Mutating a nanobody against a DUF3168 domain-containing protein

The starting design was a 112-residue nanobody that sat across a helix and the neighbouring loops of its target, a DUF3168 domain-containing protein from Mycobacteriales. Every structure and every effect on binding described here was computed, not measured.

Target sequence: MIIDIEVFTISYLAPLGAVRAEMPNVPPTPFWLVTRISGSDDGITDWGTIQVDVFAATRDGARVAARAMHARMLALTAKTVVATDEGPARIDHRRTLLTPAYLDYQDENLRRYVARYELASRLTAHPI

Starting design: EVQLVESGGGLVQAGGSLRLSCVASGITLGGDILAWYRQPPGNERDWVATIFIEITEYADSVKGRFTVSRDNAKNTLYLQMNSLEPEDTATYYCWDDNHKIWGQGTLVTVSS

Predicted structure:
């Protein structure tokens, strides 16, 4: 069973700390917000753009947390299998669209870095 | 009571070395984002180094001379400072980004 690219990314990044699809009212720091911001599928392959917003109390903290996330994203290969609530999952394609970059945030108590990745996963796994 | 306590500061000759320690009590440092900052006399607090998991980063002015590390069993953050220069004279503070806590600081004076 092929799992949603957003769920895959949350599960893959989970060892870093608090990684979620939704921003809580009072987030822990560091916090990684994973958002699928676009995508399409052709009935065979699910293609999507994942944005990761990285929050910390200081700019230098957010940068290091973003670097840790980015290094982990770069370690993805087609052989990487991630346990998720919906079973084991893998990704067939990963490309960095935006390397982590600083972006102002409305809450003065938080500092934010943003990165974007294109991910693809086969919707149906077949032996061949 | 939650606190971070720095130690290991003092007077040292240029070219010398010091190791600073930051011991946490009331919290566990664990995998927190941990950092060293320094405040030179009459100046603002400047970033020195940060550690998170296995990622370390350093300000350009200290890269290659300073090493940040931690020992989770001792709940302690370290800063190894080598090849000290008079410009490194400052009060050094440890910072836990997760808990938003500063230490009280330890003074380092580097004489020529």
């Amino acid at each position: 069973m092929i799992i949603d690219i957003e769920v895959f990314t949350i599960s893959y990044l989970a060892p870093l700390g608090a990684v979620r699809a939704e921003m809580p009212n009072v987030p822990p720091t560091p916090f990684w917000l994973v958002t699928r911001i676009s995508g399409s599928d052709d009935g065979i392959t699910d293609w999507g753009t994942i944005q990761v917003d990285v929050f910390a109390a200081t700019r230098d903290g957010a940068r290091v947390a973003a670097r840790a996330m980015h290094a982990r994203m770069l370690a993805l290969t087609a052989k990487t299998v991630v346990a998720t609530d919906e079973g084991p999952a893998r990704i067939d394609h990963r490309r960095t669209l935006l390397t982590p970059a600083y972006l102002d945030y409305q809450d003065e108590n938080l500092r934010r870095y943003v990165a974007r990745y294109e991910l693809a996963s086969r919707l149906t796994a077949h032996p061949i | 009571e939650v606190q971070l306590v720095e130690s290991g500061g003092g007077l040292v000759q240029a070219g010398g070395s010091l190791r600073l320690s930051c011991v946490a009590s009331g919290i566990t440092l664990g995998g927190d984002i941990l950092a060293w900052y320094r405040q030179p006399p009459g100046n603002e607090r400047d970033w020195v180094a940060t550690i998170f998991i296995e990622i370390t980063e350093y300000a350009d002015s200290v890269k290659g001379r300073f090493t940040v590390s931690r020992d989770n069993a001792k709940n302690t953050l370290y800063l190894q400072m080598n090849s000290l220069e008079p410009e490194d004279t400052a009060t050094y503070y440890c910072w836990d980004d997760n808990h938003k806590i500063w230490g009280q600081g330890t003074l380092v004076t580097v004489s020529s």

Residues are numbered sequentially along each chain, not by an antibody scheme. The binder's second hypervariable loop, CDR2, lay along the target helix that carries Arg63, Val64, Arg67 and Ala68, while CDR3 met the target loops at Thr29, Ala57 and Thr58. Binder Ile33 in CDR1 rested on target Pro30 and Gly61, and the binder's framework Trp47 leaned on target Asp60.

The first trial was I55F/K100R. Binder Ile55 had rested on target Val64, Arg67 and Ala68, while binder Lys100 hydrogen-bonded to target Thr29 and touched Ala57. The takeaway was that predicted binding deteriorated sharply. No reliable placement emerged, so there were no new contacts to read. Arginine may fit poorly where lysine sat, but neither mutation was tested alone.

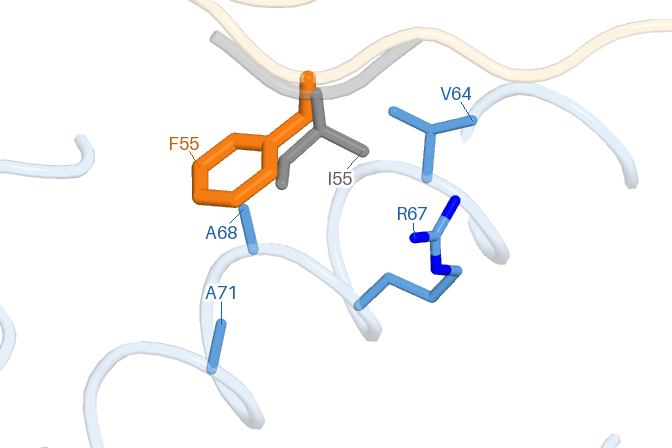
I55F overlaid on the earlier pose, with the old side chain gray, the new one orange, and target Val64, Arg67, Ala68 and Ala71 blue. These views use one predicted model apiece and draw its polar contacts as dashes; the text goes by what most predictions agree on, which may be fewer bonds.

Next came F52L/I53M. Binder Phe52 had nestled against target Trp32, Val64, Ala65 and Ala68, whereas binder Ile53 only grazed target Leu16. With these mutations in place, modelled binding was weaker than for the starting design. Both new residues kept the old partners, so the contacts did not explain the loss, though leucine may fill this hydrophobic patch less fully than a ring.

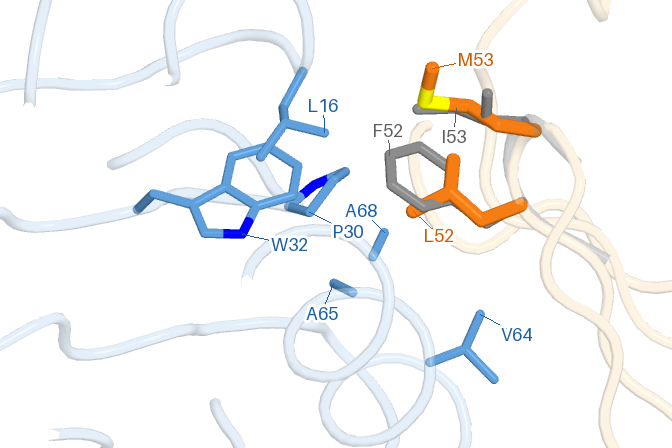
F52L/I53M beside target Leu16, Trp32, Val64, Ala65 and Ala68.

E57W/N98F replaced binder Glu57, which touched target Val64 and formed salt bridges with Arg63 and Arg67, and binder Asn98, which hydrogen-bonded to the target's Thr29 backbone. The variant was expected to bind far more weakly than the starting design. Its position was uncertain, perhaps because bulky aromatics had taken over sites suited to smaller polar groups.

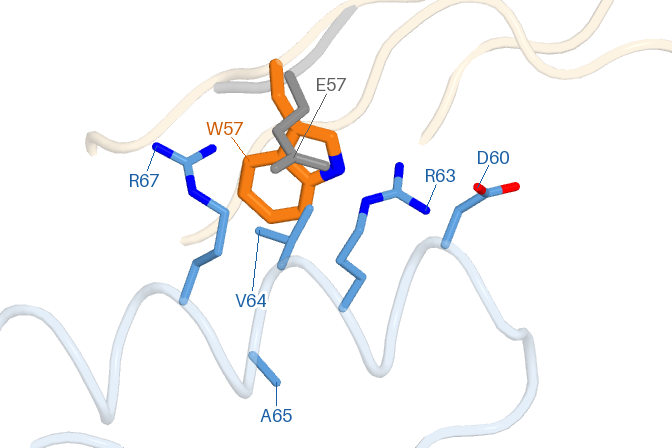
E57W overlaid on the earlier pose, near target Arg63, Val64 and Arg67.

F52V/N98L changed the binder's ring beside target Trp32 and its asparagine at target Thr29. With this pair in place, the binder appeared in the prediction to fall far short of the starting design. It found no dependable pose. Valine probably left the hydrophobic patch underfilled, and a leucine side chain cannot hydrogen-bond.

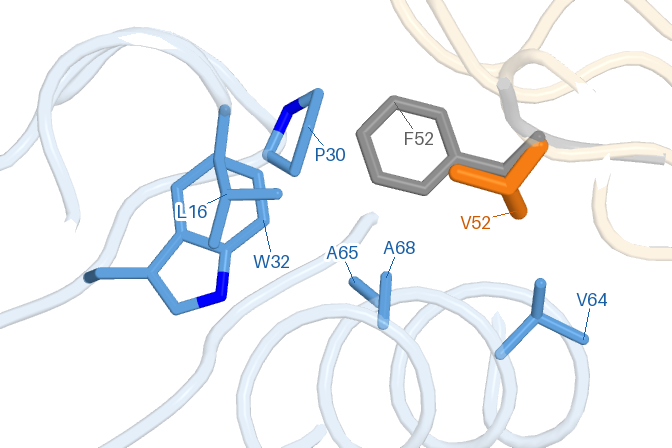
F52V overlaid on the earlier pose, near target Trp32, Val64, Ala65 and Ala68.

I53M/N98T altered the binder's glancing contact with target Leu16 and its bond to the target's Thr29 backbone. The upshot was that predicted binding held steady, and the starting design stayed. Binder Met53 now pressed on target Leu16, and binder Thr98 kept the bond while leaning on target Thr29. Binder Phe52 and Thr56 also reached target Pro30 and Arg67 respectively. Added contacts evidently need not add predicted affinity.

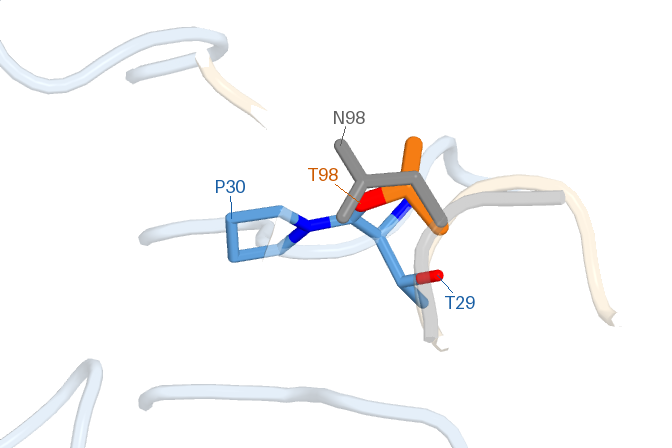
N98T beside target Thr29 and Pro30.

I55F/E57D acted along the target helix, where binder Ile55 had touched target Val64, Arg67 and Ala68, and binder Glu57 had paired with target Arg63 and Arg67. With both mutations in place, computed binding was stronger, and this became the best design so far. Binder Phe55 lay on target Arg67, Ala68 and Ala71, binder Asp57 kept the salt bridge to target Arg63, and the binder's Thr56 backbone bonded to target Arg67. The ring's reach along the helix and the shorter acid may have suited each other, though the credit could not be divided. Both were carried forward.

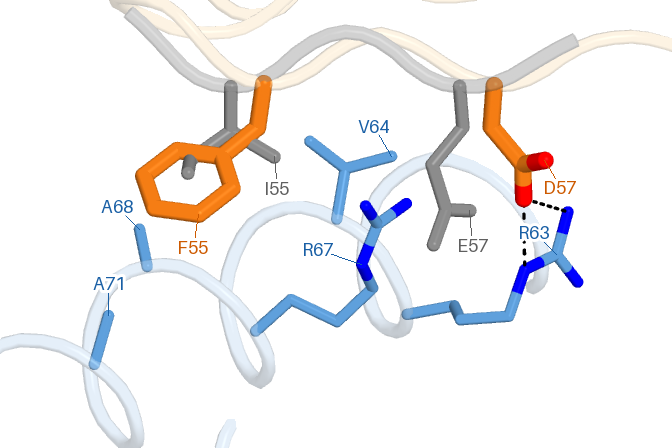
I55F/E57D beside target Arg63, Val64, Arg67, Ala68 and Ala71.

F52G/N98T changed binder Phe52, still against target Trp32 and the helix, and binder Asn98, which now rested on target Pro30. The variant was predicted to bind much more weakly than the best design so far. It could not be placed reliably. Since Thr98 had been tolerated earlier, losing the whole side chain at position 52 was the likelier cause.

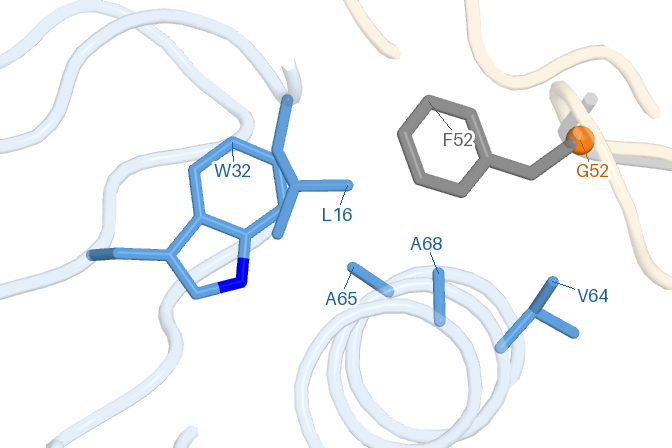
F52G overlaid on the earlier pose, near target Trp32, Val64, Ala65 and Ala68.

D57L/D97F replaced two binder aspartates. Asp57 had paired with target Arg63, and Asp97 had hydrogen-bonded to the target's Thr58 side chain, to its Ala57 and Thr58 backbone and, through the binder's own backbone, to target Thr29. So changed, the binder appeared in the model to greatly underperform the best design so far. It sat differently, with binder Leu57 on the patch around target Trp32 and binder Phe97 on target Pro15. The acids had probably helped set its orientation.

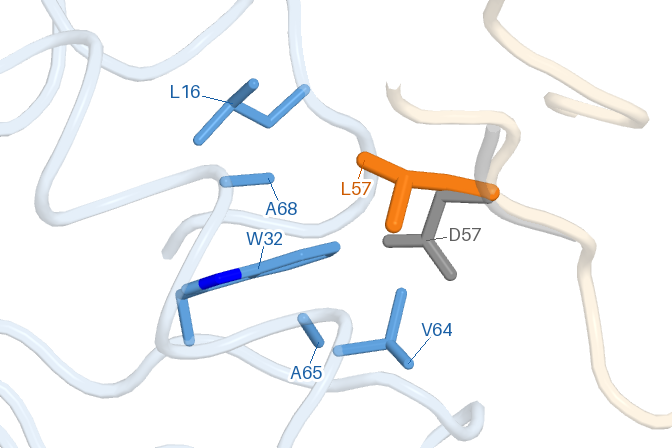
D57L near target Leu16, Trp32, Val64, Ala65 and Ala68, with the earlier binder overlaid on the variant's pose.

F55W/D57N involved binder Phe55, on target Arg67, Ala68 and Ala71, and the binder's salt bridge to target Arg63. The takeaway was a steep fall in predicted binding. No trustworthy pose remained. Tryptophan may have been too bulky for the helix surface, and neutral asparagine cannot form a salt bridge.

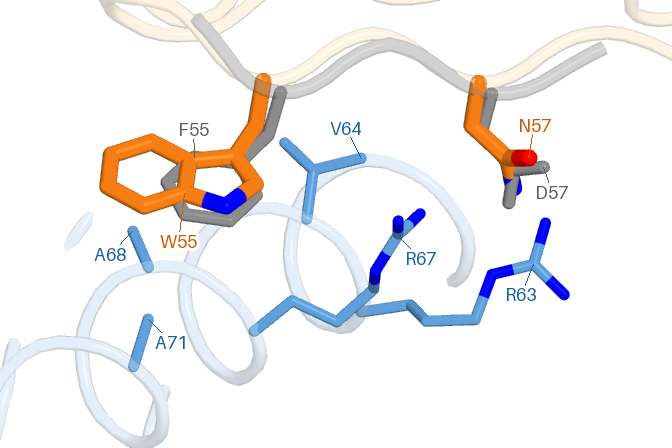
F55W/D57N beside target Arg63, Arg67, Ala68 and Ala71.

F55Y/N98T changed the same binder ring on the helix, along with binder Asn98 on target Pro30. With these in place, modelled binding was about the same as for the best design so far, which was kept. Binder Tyr55 touched target Ala68 and Ala71, and binder Thr98 bonded to the target's Thr29 backbone. Target Arg67 traded its bond with binder Thr56 for a salt bridge with binder Asp57, so gains and losses may have cancelled.

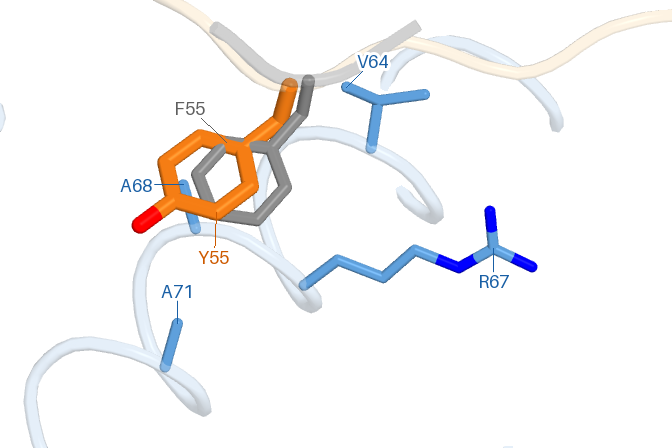
F55Y beside target Val64, Arg67, Ala68 and Ala71.

F52S/F55P replaced both CDR2 rings, which together covered target Trp32 and the helix face from Val64 to Ala71. The variant was expected to show far weaker binding than the best design so far. Its placement was unresolved. Serine offers little hydrophobic surface, and proline may also have distorted the loop.

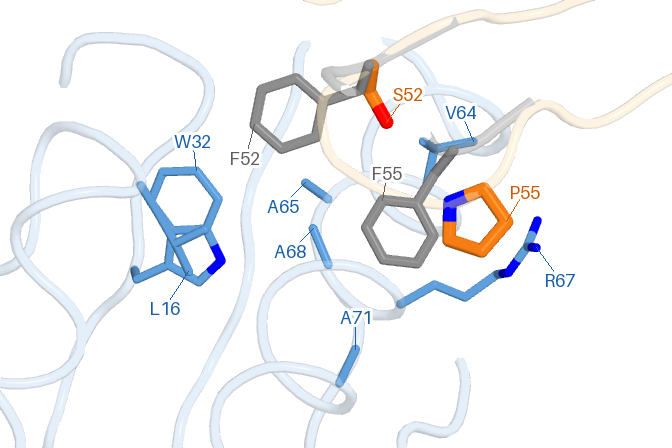
F52S/F55P overlaid on the earlier pose, near target Trp32, Val64, Arg67, Ala68 and Ala71.

I53A/D97W changed binder Ile53, which brushed target Leu16 and Ala68, and binder Asp97, bonded to target Thr29, Ala57 and Thr58. With this pair, the binder appeared in the prediction to trail the best design so far by a wide margin. No clear pose emerged. Tryptophan was the likelier cause, since it cannot accept hydrogen bonds as a small carboxylate does.

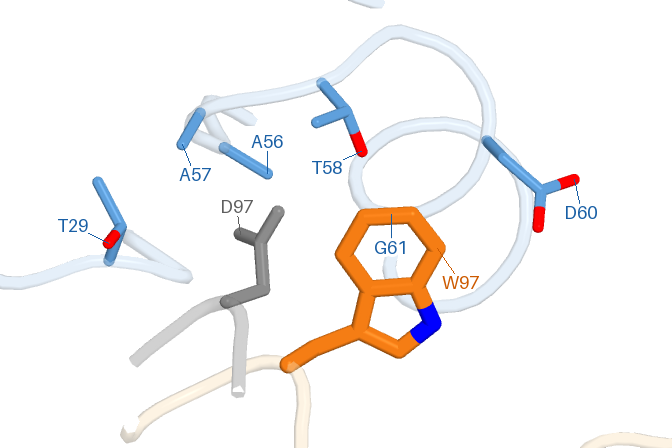
D97W beside target Thr29, Ala56, Ala57 and Thr58.

D97Y/N98S altered the adjacent binder residues that met the target's Thr58 loop and Pro30. The upshot was that computed binding deteriorated greatly. The binder had no settled position, which suggested that hydroxyl groups could not stand in here, or that tyrosine was too large.

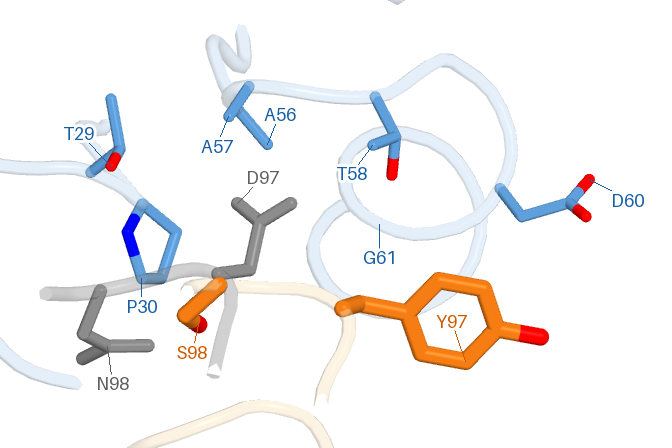
D97Y/N98S beside target Thr29, Pro30, Ala57 and Thr58.

F52L/D97N changed the binder's ring at target Trp32 and its acid at target Ala57 and Thr58. With both in place, predicted binding was far weaker than for the best design so far. There was no reliable pose. Leu52 had accompanied a milder loss earlier, so the carboxylate at position 97 may matter beyond its size, although the backgrounds differed.

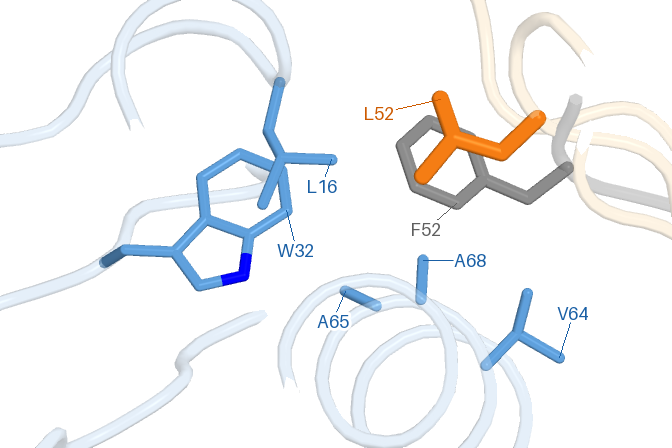
F52L beside target Trp32, Val64, Ala65 and Ala68.

D97L/N98L returned to binder Asp97 and Asn98, at the target's Thr58 loop and Pro30. This variant was predicted to show much weaker binding than the best design so far. It could not be positioned with confidence, plausibly because leucines would cover the target's backbone groups without satisfying their hydrogen bonds.

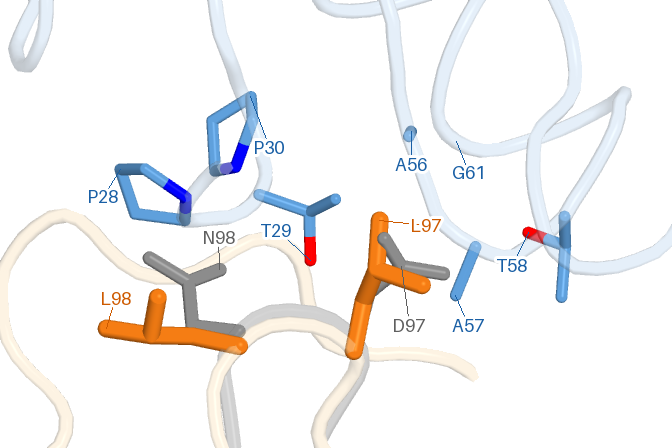
D97L/N98L overlaid on the earlier pose, near target Thr29, Pro30, Ala57 and Thr58.

D32Y/D57E changed binder Asp32, which had no consistent target partner, and binder Asp57, paired with target Arg63. With these mutations, the binder appeared in the model to fall far behind the best design so far. It shifted, putting binder Tyr32 on target Leu16 and leaving binder Glu57 skimming target Thr29, Pro30 and Ala57, while binder Thr56, Trp95 and Lys100 lost contacts. Glutamate had been compatible with the original pose, so tyrosine may have driven the shift.

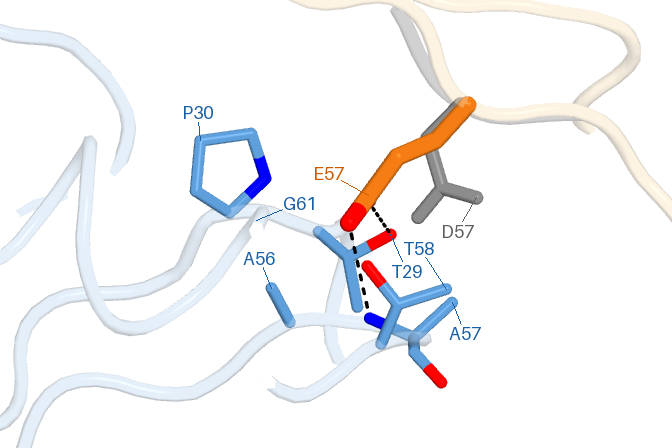
D57E near target Thr29, Pro30 and Ala57, with the earlier binder overlaid on the variant's pose.

D57N/K100R replaced the binder's acid at target Arg63 and its lysine at target Thr29 and Ala57. The takeaway was that predicted binding deteriorated. Binder Asn57 hydrogen-bonded to target Arg67, and binder Arg100 stayed on target Ala57 but bonded to the target's Asn109 backbone. These bonds probably failed to repay the lost salt bridge, though arginine may have carried its own cost.

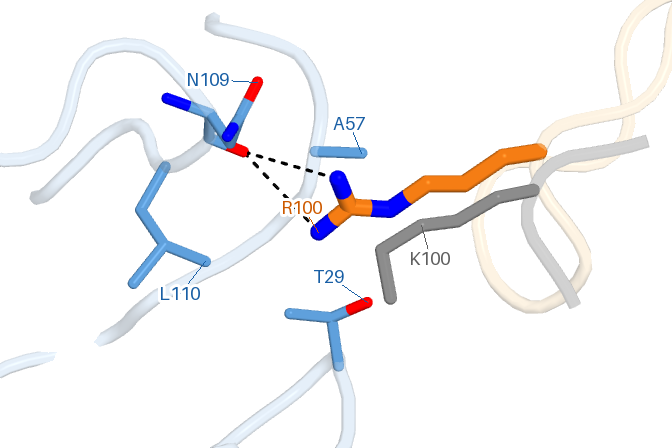
K100R beside target Thr29, Ala57, Asn109 and Leu110.

G31N/D32R changed binder Gly31 and Asp32 in CDR1, neither of which had a lasting target contact. With the pair in place, modelled binding was stronger than for the best design so far, and both were kept. Binder Asn31 hydrogen-bonded to the target's Pro15 backbone, while binder Arg32 found no regular partner. Binder Asp97 gained contacts with target Thr29 and Ala56, binder Phe52 exchanged target Val64 for Pro30, and binder Lys100 lost its bond to target Thr29. The new CDR1 bond may have helped, but the charge reversal could also have contributed.

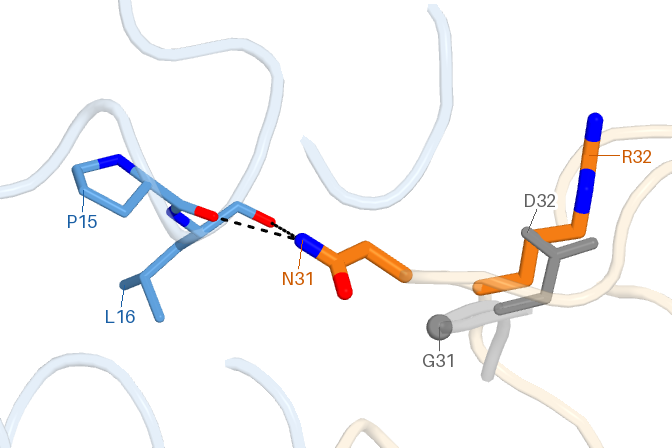
G31N/D32R beside target Pro15 and Leu16.

The best design overall carried G31N/D32R/I55F/E57D. Its interface was modelled with confidence, and it was predicted to bind far better than the start.

Final design: EVQLVESGGGLVQAGGSLRLSCVASGITLGNRILAWYRQPPGNERDWVATIFIEFTDYADSVKGRFTVSRDNAKNTLYLQMNSLEPEDTATYYCWDDNHKIWGQGTLVTVSS

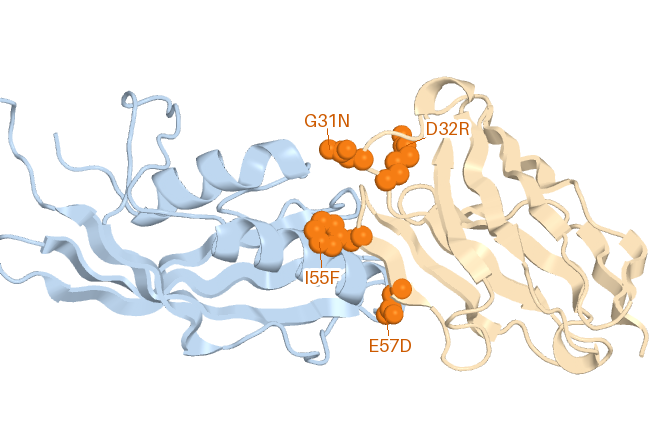
The whole final complex, with the target pale blue, the binder pale orange and the side chains that differ from the start as orange spheres.

For this target, the predictions favor hydrophobic cover on the helix with an acid at each of two nearby sites. Binder position 52 is best served by phenylalanine against target Trp32, Ala65 and Ala68, and binder position 55 by phenylalanine or tyrosine reaching target Ala71. Binder position 57 favors an acid facing target Arg63, with aspartate in the best design, and binder position 97 favors aspartate bonded to the target's Ala57 and Thr58 loop. A small polar residue, asparagine or threonine, suits binder position 98 beside target Thr29, and binder Asn31 with Arg32 is favored at the edge near target Pro15.

The predictions argue against shrinking binder Phe52, removing either acid, or putting large hydrophobic residues at binder positions 97 and 98. Variants with binder Tyr32, Trp55, Pro55 or Arg100 also fared poorly. Because every mutation came with a partner, these preferences for single positions remain inferences.